# Nanobody swaps against a thioredoxin-dependent peroxiredoxin

The target is a thioredoxin-dependent peroxiredoxin from Alphaproteobacteria.

Target sequence: MLFFYPTDDTETCTKEACAFSEAVPEFDTRGVKLFGLSKDDLTSHGKFIRKYGLKMPLLSDESTSVINAFGSWGEKSLYGRKYMGTDRSTFIIDPQGQVRAEWRKVRIKNHVTEVLTAVTAFQA

Starting nanobody, numbered sequentially along the chain: EVKLVESGGGLVQPGGSLRLSCAASGSISRYVFMGWYRQTPGKQRDLVADIMNDGSTNYGDSVKGRFTISRDNTKNTVYLQMNSLKPEDTAVYYCYGAFNPEDDYWGQGTQVTVSS

Predicted complex (target, then binder):
Amino acid sequence: MLFFYPTDDTETCTKEACAFSEAVPEFDTRGVKLFGLSKDDLTSHGKFIRKYGLKMPLLSDESTSVINAFGSWGEKSLYGRKYMGTDRSTFIIDPQGQVRAEWRKVRIKNHVTEVLTAVTAFQA
Amino acid sequence: EVKLVESGGGLVQPGGSLRLSCAASGSISRYVFMGWYRQTPGKQRDLVADIMNDGSTNYGDSVKGRFTISRDNTKNTVYLQMNSLKPEDTAVYYCYGAFNPEDDYWGQGTQVTVSS
């Protein structure tokens, strides 16, 4: 499972990362490995992991090439200002590299529970 | 805690100049963009100027050519140089910064008054 988030160590991204980190044992029980991904560098990821005790790896995509390939790099508008940024998204990927489920424009409330429910359903 | 603190507001004569500062509590390079908005009583906040982390800038039509936004990453501060000030520039000026659409922040505002 791969979740894309905009920025290390911001309030919303931290809530999401911590929620997934707390659920690592539940995903492990189901044979699912968790990975986070953002455009931050490895130094930033290292600090983020240490600060919150995150229990899953964080991948760095500084060029945004992977984020863009997943369709998670797009135009944002905030107070009339347009800019390019990462769409909060989550993907369940099978061992053959096929996307089995995806969530785009994620709102973090109850999101980890939703993903865990979907993972459980695939194993039924 | 993220904190944006404006300074440099005050009373100035028409045609005068003023420099606003916005000091951030953390690295400003982490913001996708930072900028300045202004508000007069009973109206919505209007864009004055913003600056992206790549250095590109944007200006409101009424201030273009008179105001200049800049930043100093070593001081974690964004500046607004306001020249050729007019009475219509009188407003509360707010610093704004965004990490992403869900994590954005406003300063408390600083009053700028242009009056003869």

All structures and effects described here come from computation, and none was measured in an experiment.

## Across the binder's three CDRs

What happens when the binder's alanine 98 is changed to serine?

The design ranks lower, and the starting sequence remains the working design. Ala98, in CDR3, only grazes the target's Leu78. With serine there, the model cannot place the binder reliably, so there are no new contacts to compare. A hydroxyl may be unwelcome beside a nonpolar leucine, but that is only an inference.

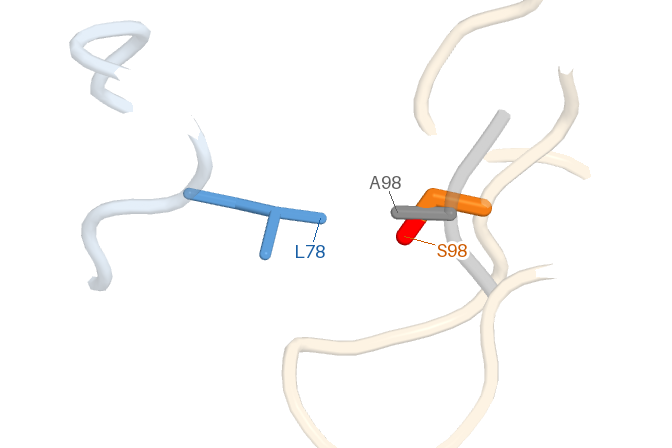
Alanine 98 to serine near the target's Leu78, with the old side chain in gray, the new one in orange and target residues in blue. Dashes in these pictures mark polar contacts in a single prediction; the discussion ignores those that don't recur across predictions.

How does aspartate 50 to asparagine, in CDR2, fare?

This swap is predicted to boost binding, and it joins the working design. Asp50 rests against the target's Arg81 and forms a salt bridge with it, whereas Asn50 makes a hydrogen bond to the same arginine. The amide is about the size of the carboxylate but carries no charge. A neutral group costs less to strip of water, which may explain why it can outdo a charge pair here.

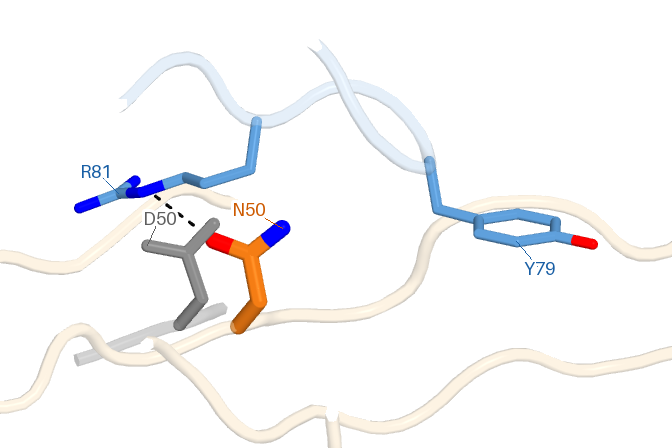
Aspartate 50 to asparagine, shown with the target's Tyr79 and Arg81.

What is the effect of serine 27 to proline, in CDR1?

The ranking is essentially unchanged, and the swap is not kept. Neither residue makes lasting contact with the target. Proline restricts the backbone, but any stiffening of the loop here brings no evident benefit or cost.

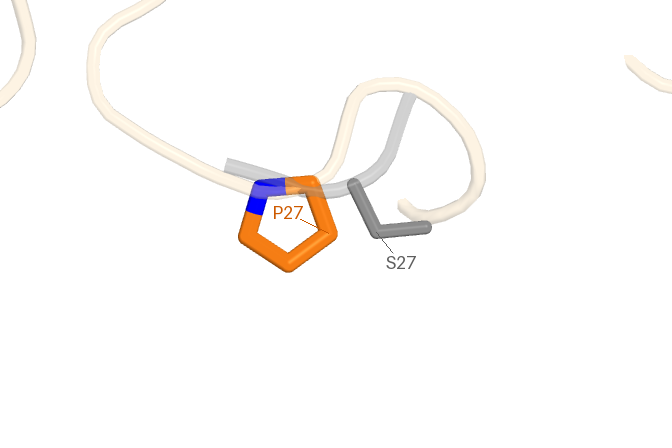
Serine 27 to proline, with no target residue near enough to be drawn.

## CDR3 and the target's Thr10, Thr12 and Lys76

What follows from changing aspartate 103 to phenylalanine?

The design is far inferior by the score, so Asp103 stays. This CDR3 aspartate lies against the target's Thr10, Glu11 and Thr12. It hydrogen-bonds to both threonines and to the backbone of Thr12, despite the nearby negative charge of Glu11. Phenylalanine yields no dependable model of the complex. Its ring cannot make those hydrogen bonds and is probably too bulky for the site.

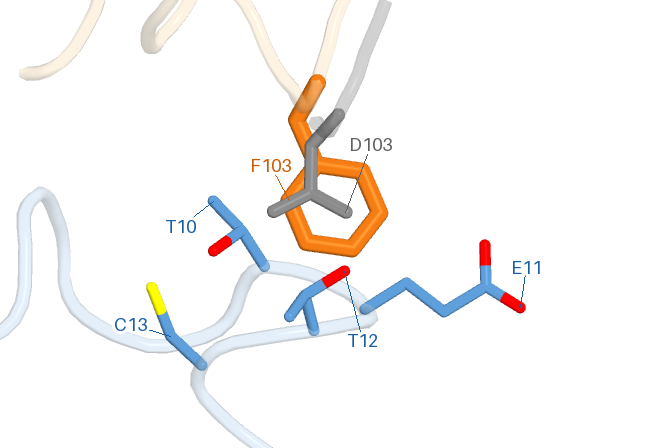
Aspartate 103 to phenylalanine, beside the target's Thr10, Glu11, Thr12 and Cys13.

Where does proline 101 to glutamate leave the design?

It is more likely to bind, by the model, and Glu101 is carried forward with Asn50. Pro101 sits against the target's Lys76. Glutamate keeps that contact and adds a salt bridge to the lysine's amino group, which proline has no means of doing. Elsewhere, the binder's Asn50 now also packs against the target's Arg81. The new charge pair is the likeliest source of the gain, although removing a proline also frees the backbone.

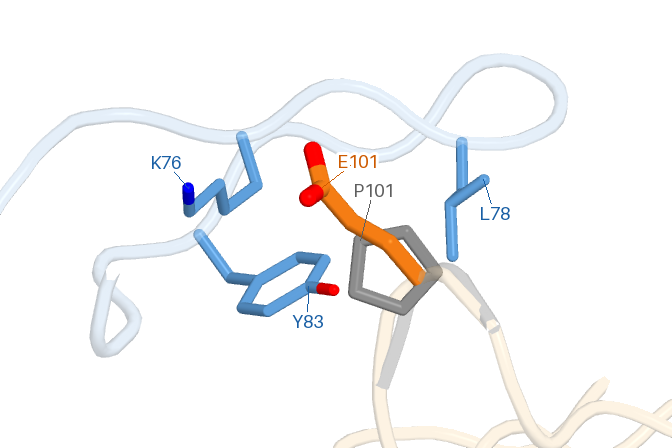
Proline 101 to glutamate, with the target's Lys76, Leu78 and Tyr83.

What does phenylalanine 99 to leucine do?

The two designs rank about level, and the working design keeps Phe99. Both side chains lean on the target's Thr10. This contact seems to need only a nonpolar surface of reasonable size, with no special role for an aromatic ring.

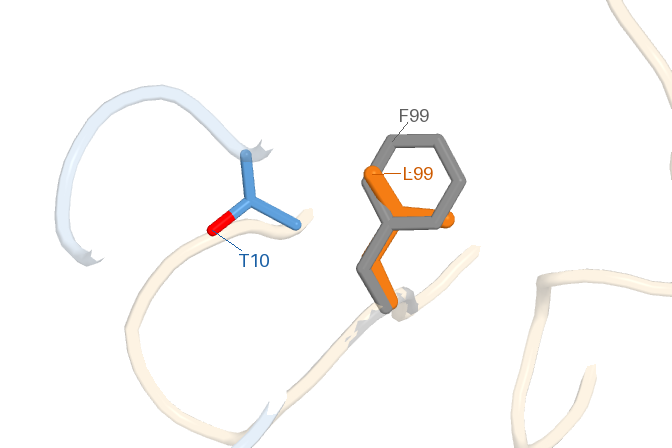
Phenylalanine 99 to leucine, next to the target's Thr10.

## The target's stretch from Leu78 to Tyr83

How does the design respond to tyrosine 96 to glutamine?

The swap is predicted to diminish binding and is set aside. Tyr96, at the base of CDR3, packs against the target's Tyr79, and glutamine does too. Other contacts shift, however. The binder's Asn100 gains a hydrogen bond to Thr7, and its Asp104 touches and hydrogen-bonds to Tyr79. Meanwhile, the binder's Arg30 and Tyr37 lose their hydrogen bonds to the backbones of the target's Asp9 and Tyr79, respectively. A flexible glutamine may support Tyr79 less well than a tyrosine does, and the new bonds evidently do not compensate.

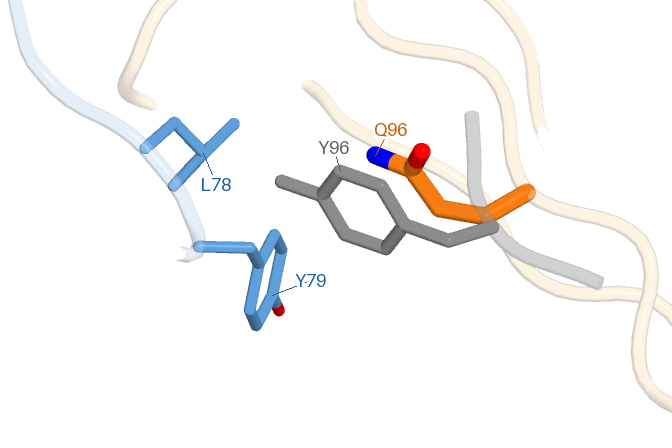
Tyrosine 96 to glutamine, shown with the target's Leu78 and Tyr79.

What comes of phenylalanine 33 to methionine, in CDR1?

It ranks lower, and Phe33 is retained. The ring lies against the target's Leu78, Arg81 and Tyr83. Methionine still reaches Leu78 and Arg81 but touches Tyr79 in place of Tyr83. The binder's Met52 picks up contact with Tyr83, and its Glu101 gains a hydrogen bond to the backbone of Ser77.

On the other side of the ledger, the binder's Asn50 stops packing against Arg81, and the backbone bonds from Arg30 to Asp9 and from Tyr37 to Tyr79 disappear. A flat, rigid ring probably fits among these target side chains better than a flexible chain does.

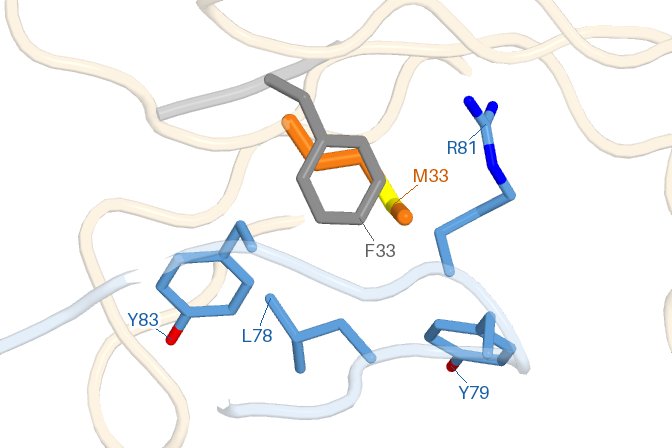
Phenylalanine 33 to methionine, among the target's Leu78, Tyr79, Arg81 and Tyr83.

## Polar side chains across the interface

What is the result of aspartate 103 to asparagine?

The design is much less likely to bind, by the model, and the swap is dropped. Asn103 still hydrogen-bonds to the target's Thr10 and Thr12, and it removes the like-charge pairing with Glu11. However, it loses the bond to the Thr12 backbone and no longer packs against Glu11 or Thr12. New contacts from the binder's Met52 to Tyr83 and from Asn100 to Thr7 do not make up the difference.

Glu11 and Thr12 lie at the start of a helix, where exposed backbone NH groups often favor a negative charge. That would explain why neither asparagine nor phenylalanine can stand in for aspartate.

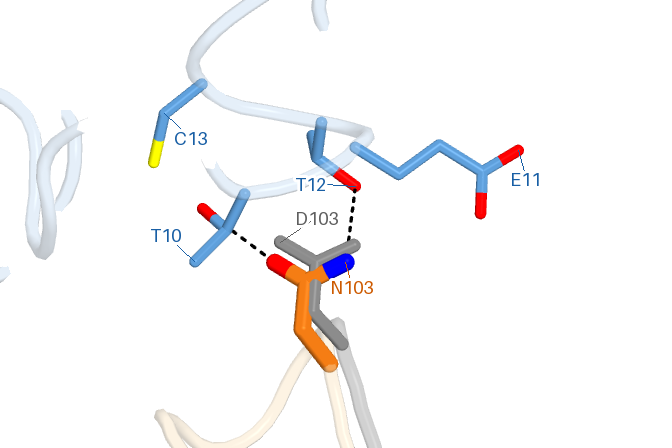
Aspartate 103 to asparagine, beside the target's Thr10, Glu11, Thr12 and Cys13.

How does arginine 30 to isoleucine affect the design?

It ranks far lower, so Arg30 remains. From CDR1, the arginine hydrogen-bonds to the backbone of the target's Asp8 and Asp9. Isoleucine makes no persistent contact with the target. Short and nonpolar, it has nothing to offer backbone carbonyls, so the binder appears to lose an anchor on this acidic loop.

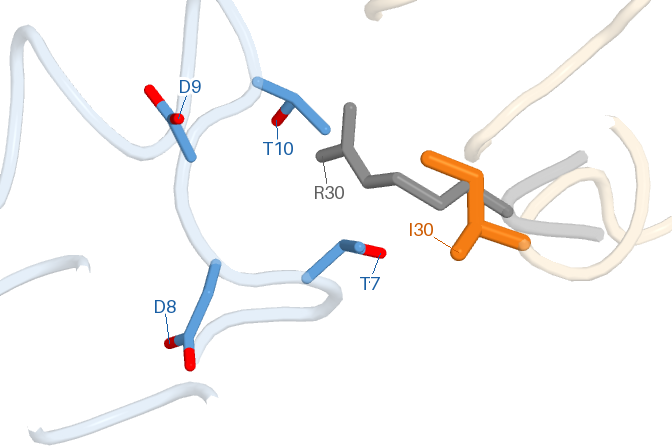
Arginine 30 to isoleucine, with the target's Thr7, Asp8, Asp9 and Thr10.

What happens with asparagine 50 to leucine?

This swap is predicted to diminish binding sharply, and Asn50 stays. Leucine packs against the target's Arg81 as asparagine does, but the hydrogen bond is gone. Since the two are similar in size, the result points to polarity. Aspartate and asparagine both give the arginine a polar partner, while leucine may cover its charged group without providing one.

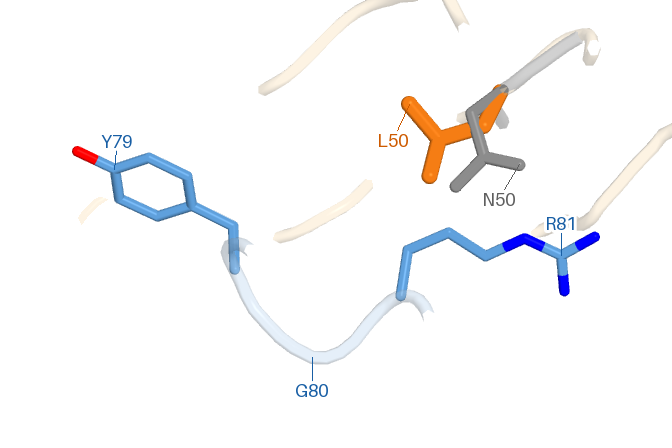
Asparagine 50 to leucine, near the target's Tyr79, Gly80 and Arg81.

What does glutamate 102 to aspartate, in CDR3, bring?

The design is superior by the score, and Asp102 joins Asn50 and Glu101 in the working design. Both acids touch the target's Thr12 and form a salt bridge with Arg88. The visible difference is nearby, where the binder's Asn100 gains a hydrogen bond to the target's Thr7. The shorter side chain may hold the same charge pair with less freedom to lose, or seat the loop better. The Asn100 bond also appeared in lower-ranking designs, so it is no guarantee of improvement.

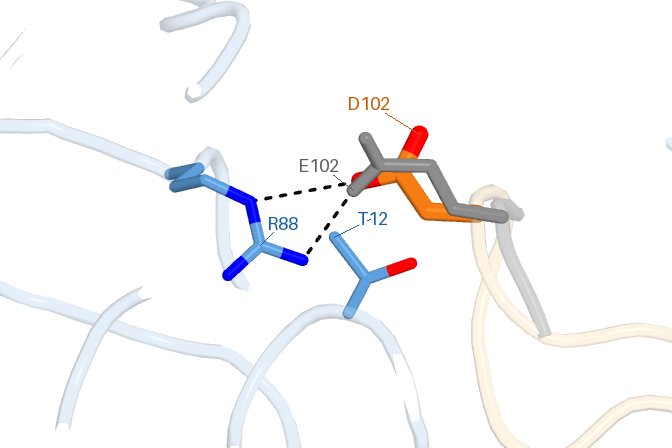
Glutamate 102 to aspartate, with the target's Thr12 and Arg88.

## The base of CDR3 and the CDR1 loop

With Asp102 in place, how does tyrosine 96 to glutamine fare?

It again ranks lower and is not adopted. In this background, Tyr96 contacts the target's Leu78 as well as Tyr79, while glutamine reaches only Tyr79. As before, the binder's Asp104 gains packing and a hydrogen bond with Tyr79, and Arg30 loses its bond to the Asp9 backbone. The same result in both backgrounds supports a real preference for tyrosine in the model.

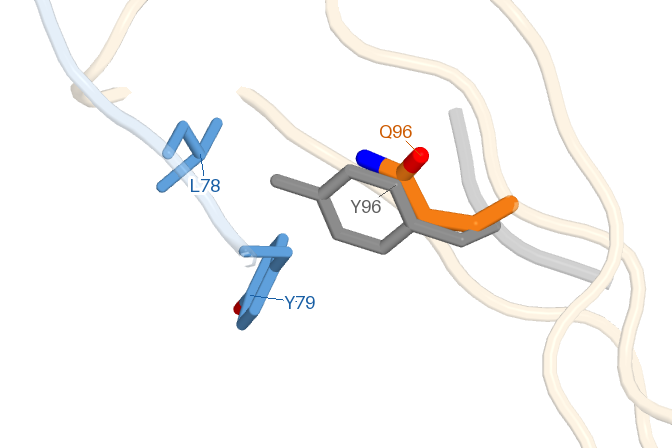
Tyrosine 96 to glutamine, drawn with the target's Leu78 and Tyr79.

What is the effect of isoleucine 28 to glutamine, in CDR1?

The design is less likely to bind, by the model, and Ile28 is kept. The isoleucine has no stable contact with the target, and glutamine merely brushes the target's Lys47. The larger change is next door. The binder's Arg30 loses its bonds to the backbone of both Asp8 and Asp9, while its Ser29 picks up one to the Asp8 backbone. Ile28 may therefore help shape CDR1 so that the arginine points the right way.

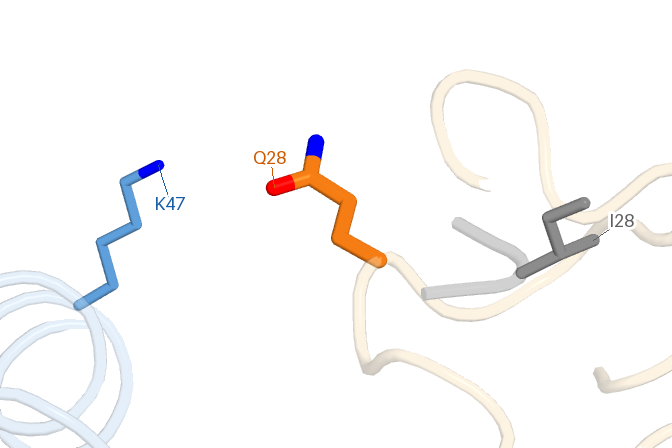
Isoleucine 28 to glutamine near the target's Lys47, with the old binder laid onto the new pose.

What follows from tyrosine 96 to phenylalanine?

It is far inferior by the score, and the working design keeps Tyr96. Phenylalanine preserves the packing against the target's Leu78 and Tyr79, and the only contact lost is the distant bond from the binder's Arg30 to the Asp9 backbone. The contacts do not account for so large a drop. Phenylalanine does worse here than glutamine, which hints that a polar tip matters, although the hydroxyl shows no hydrogen bond to the target.

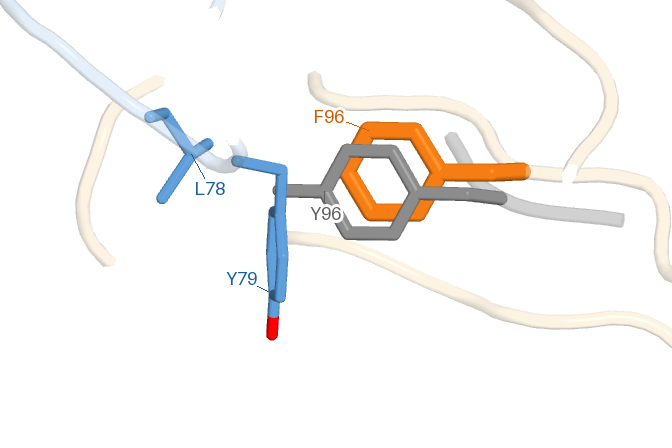
Tyrosine 96 to phenylalanine, beside the target's Leu78 and Tyr79.

Where does arginine 30 to tyrosine leave the design?

It ranks lower, and the swap is not carried forward. The hydrogen bonds to the backbone of the target's Asp8 and Asp9 are lost, and tyrosine forms no regular contact in their place. Together with the isoleucine result, this suggests that the loop favors arginine's reach and positively charged, hydrogen-donating tip.

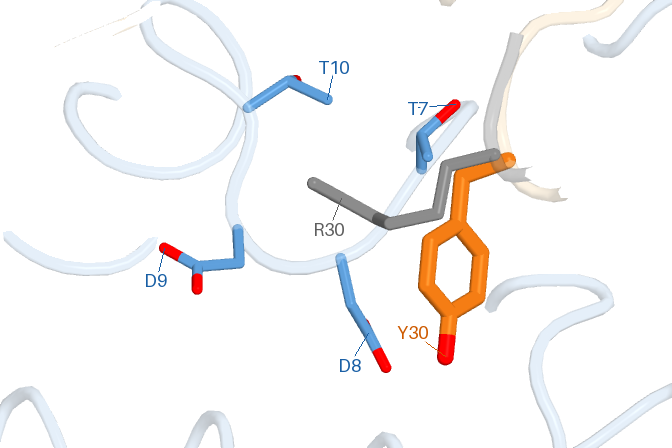
Arginine 30 to tyrosine, with the target's Thr7, Asp8, Asp9 and Thr10.

## The whole interface

The best design carries aspartate 50 to asparagine, proline 101 to glutamate and glutamate 102 to aspartate. It ranks far higher than the starting nanobody, and its modelled interface is of moderate confidence.

Final sequence: EVKLVESGGGLVQPGGSLRLSCAASGSISRYVFMGWYRQTPGKQRDLVANIMNDGSTNYGDSVKGRFTISRDNTKNTVYLQMNSLKPEDTAVYYCYGAFNEDDDYWGQGTQVTVSS

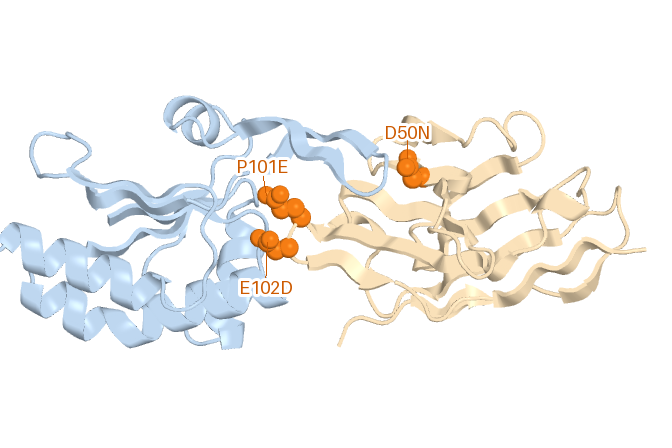
The whole final complex, with the target in pale blue, the binder in pale orange and the side chains that differ from the start as orange spheres.

The predictions favor a binder with an acidic CDR3. Glu101 pairs with the target's Lys76, the short Asp102 pairs with Arg88, and Asp103 hydrogen-bonds to Thr10 and Thr12. Even asparagine is strongly disfavored at 103, despite the neighboring target Glu11. In CDR1, the model prefers Arg30 for the backbone of the target's Asp8 and Asp9, and Ile28 as its likely support.

Along the target's Leu78 to Tyr83 stretch, the predictions favor aromatic side chains at binder positions 33 and 96, specifically tyrosine at 96. The framework's Tyr37 and Trp106 also pack against Tyr79, though neither was varied. The target's Arg81 is best met by a neutral hydrogen-bonding side chain at position 50.

Position 27 tolerates proline and position 99 tolerates leucine. The predictions advise against serine at 98, leucine at 50, methionine at 33, and swaps that cost Arg30 or Asp103 their hydrogen bonds to the target's backbone.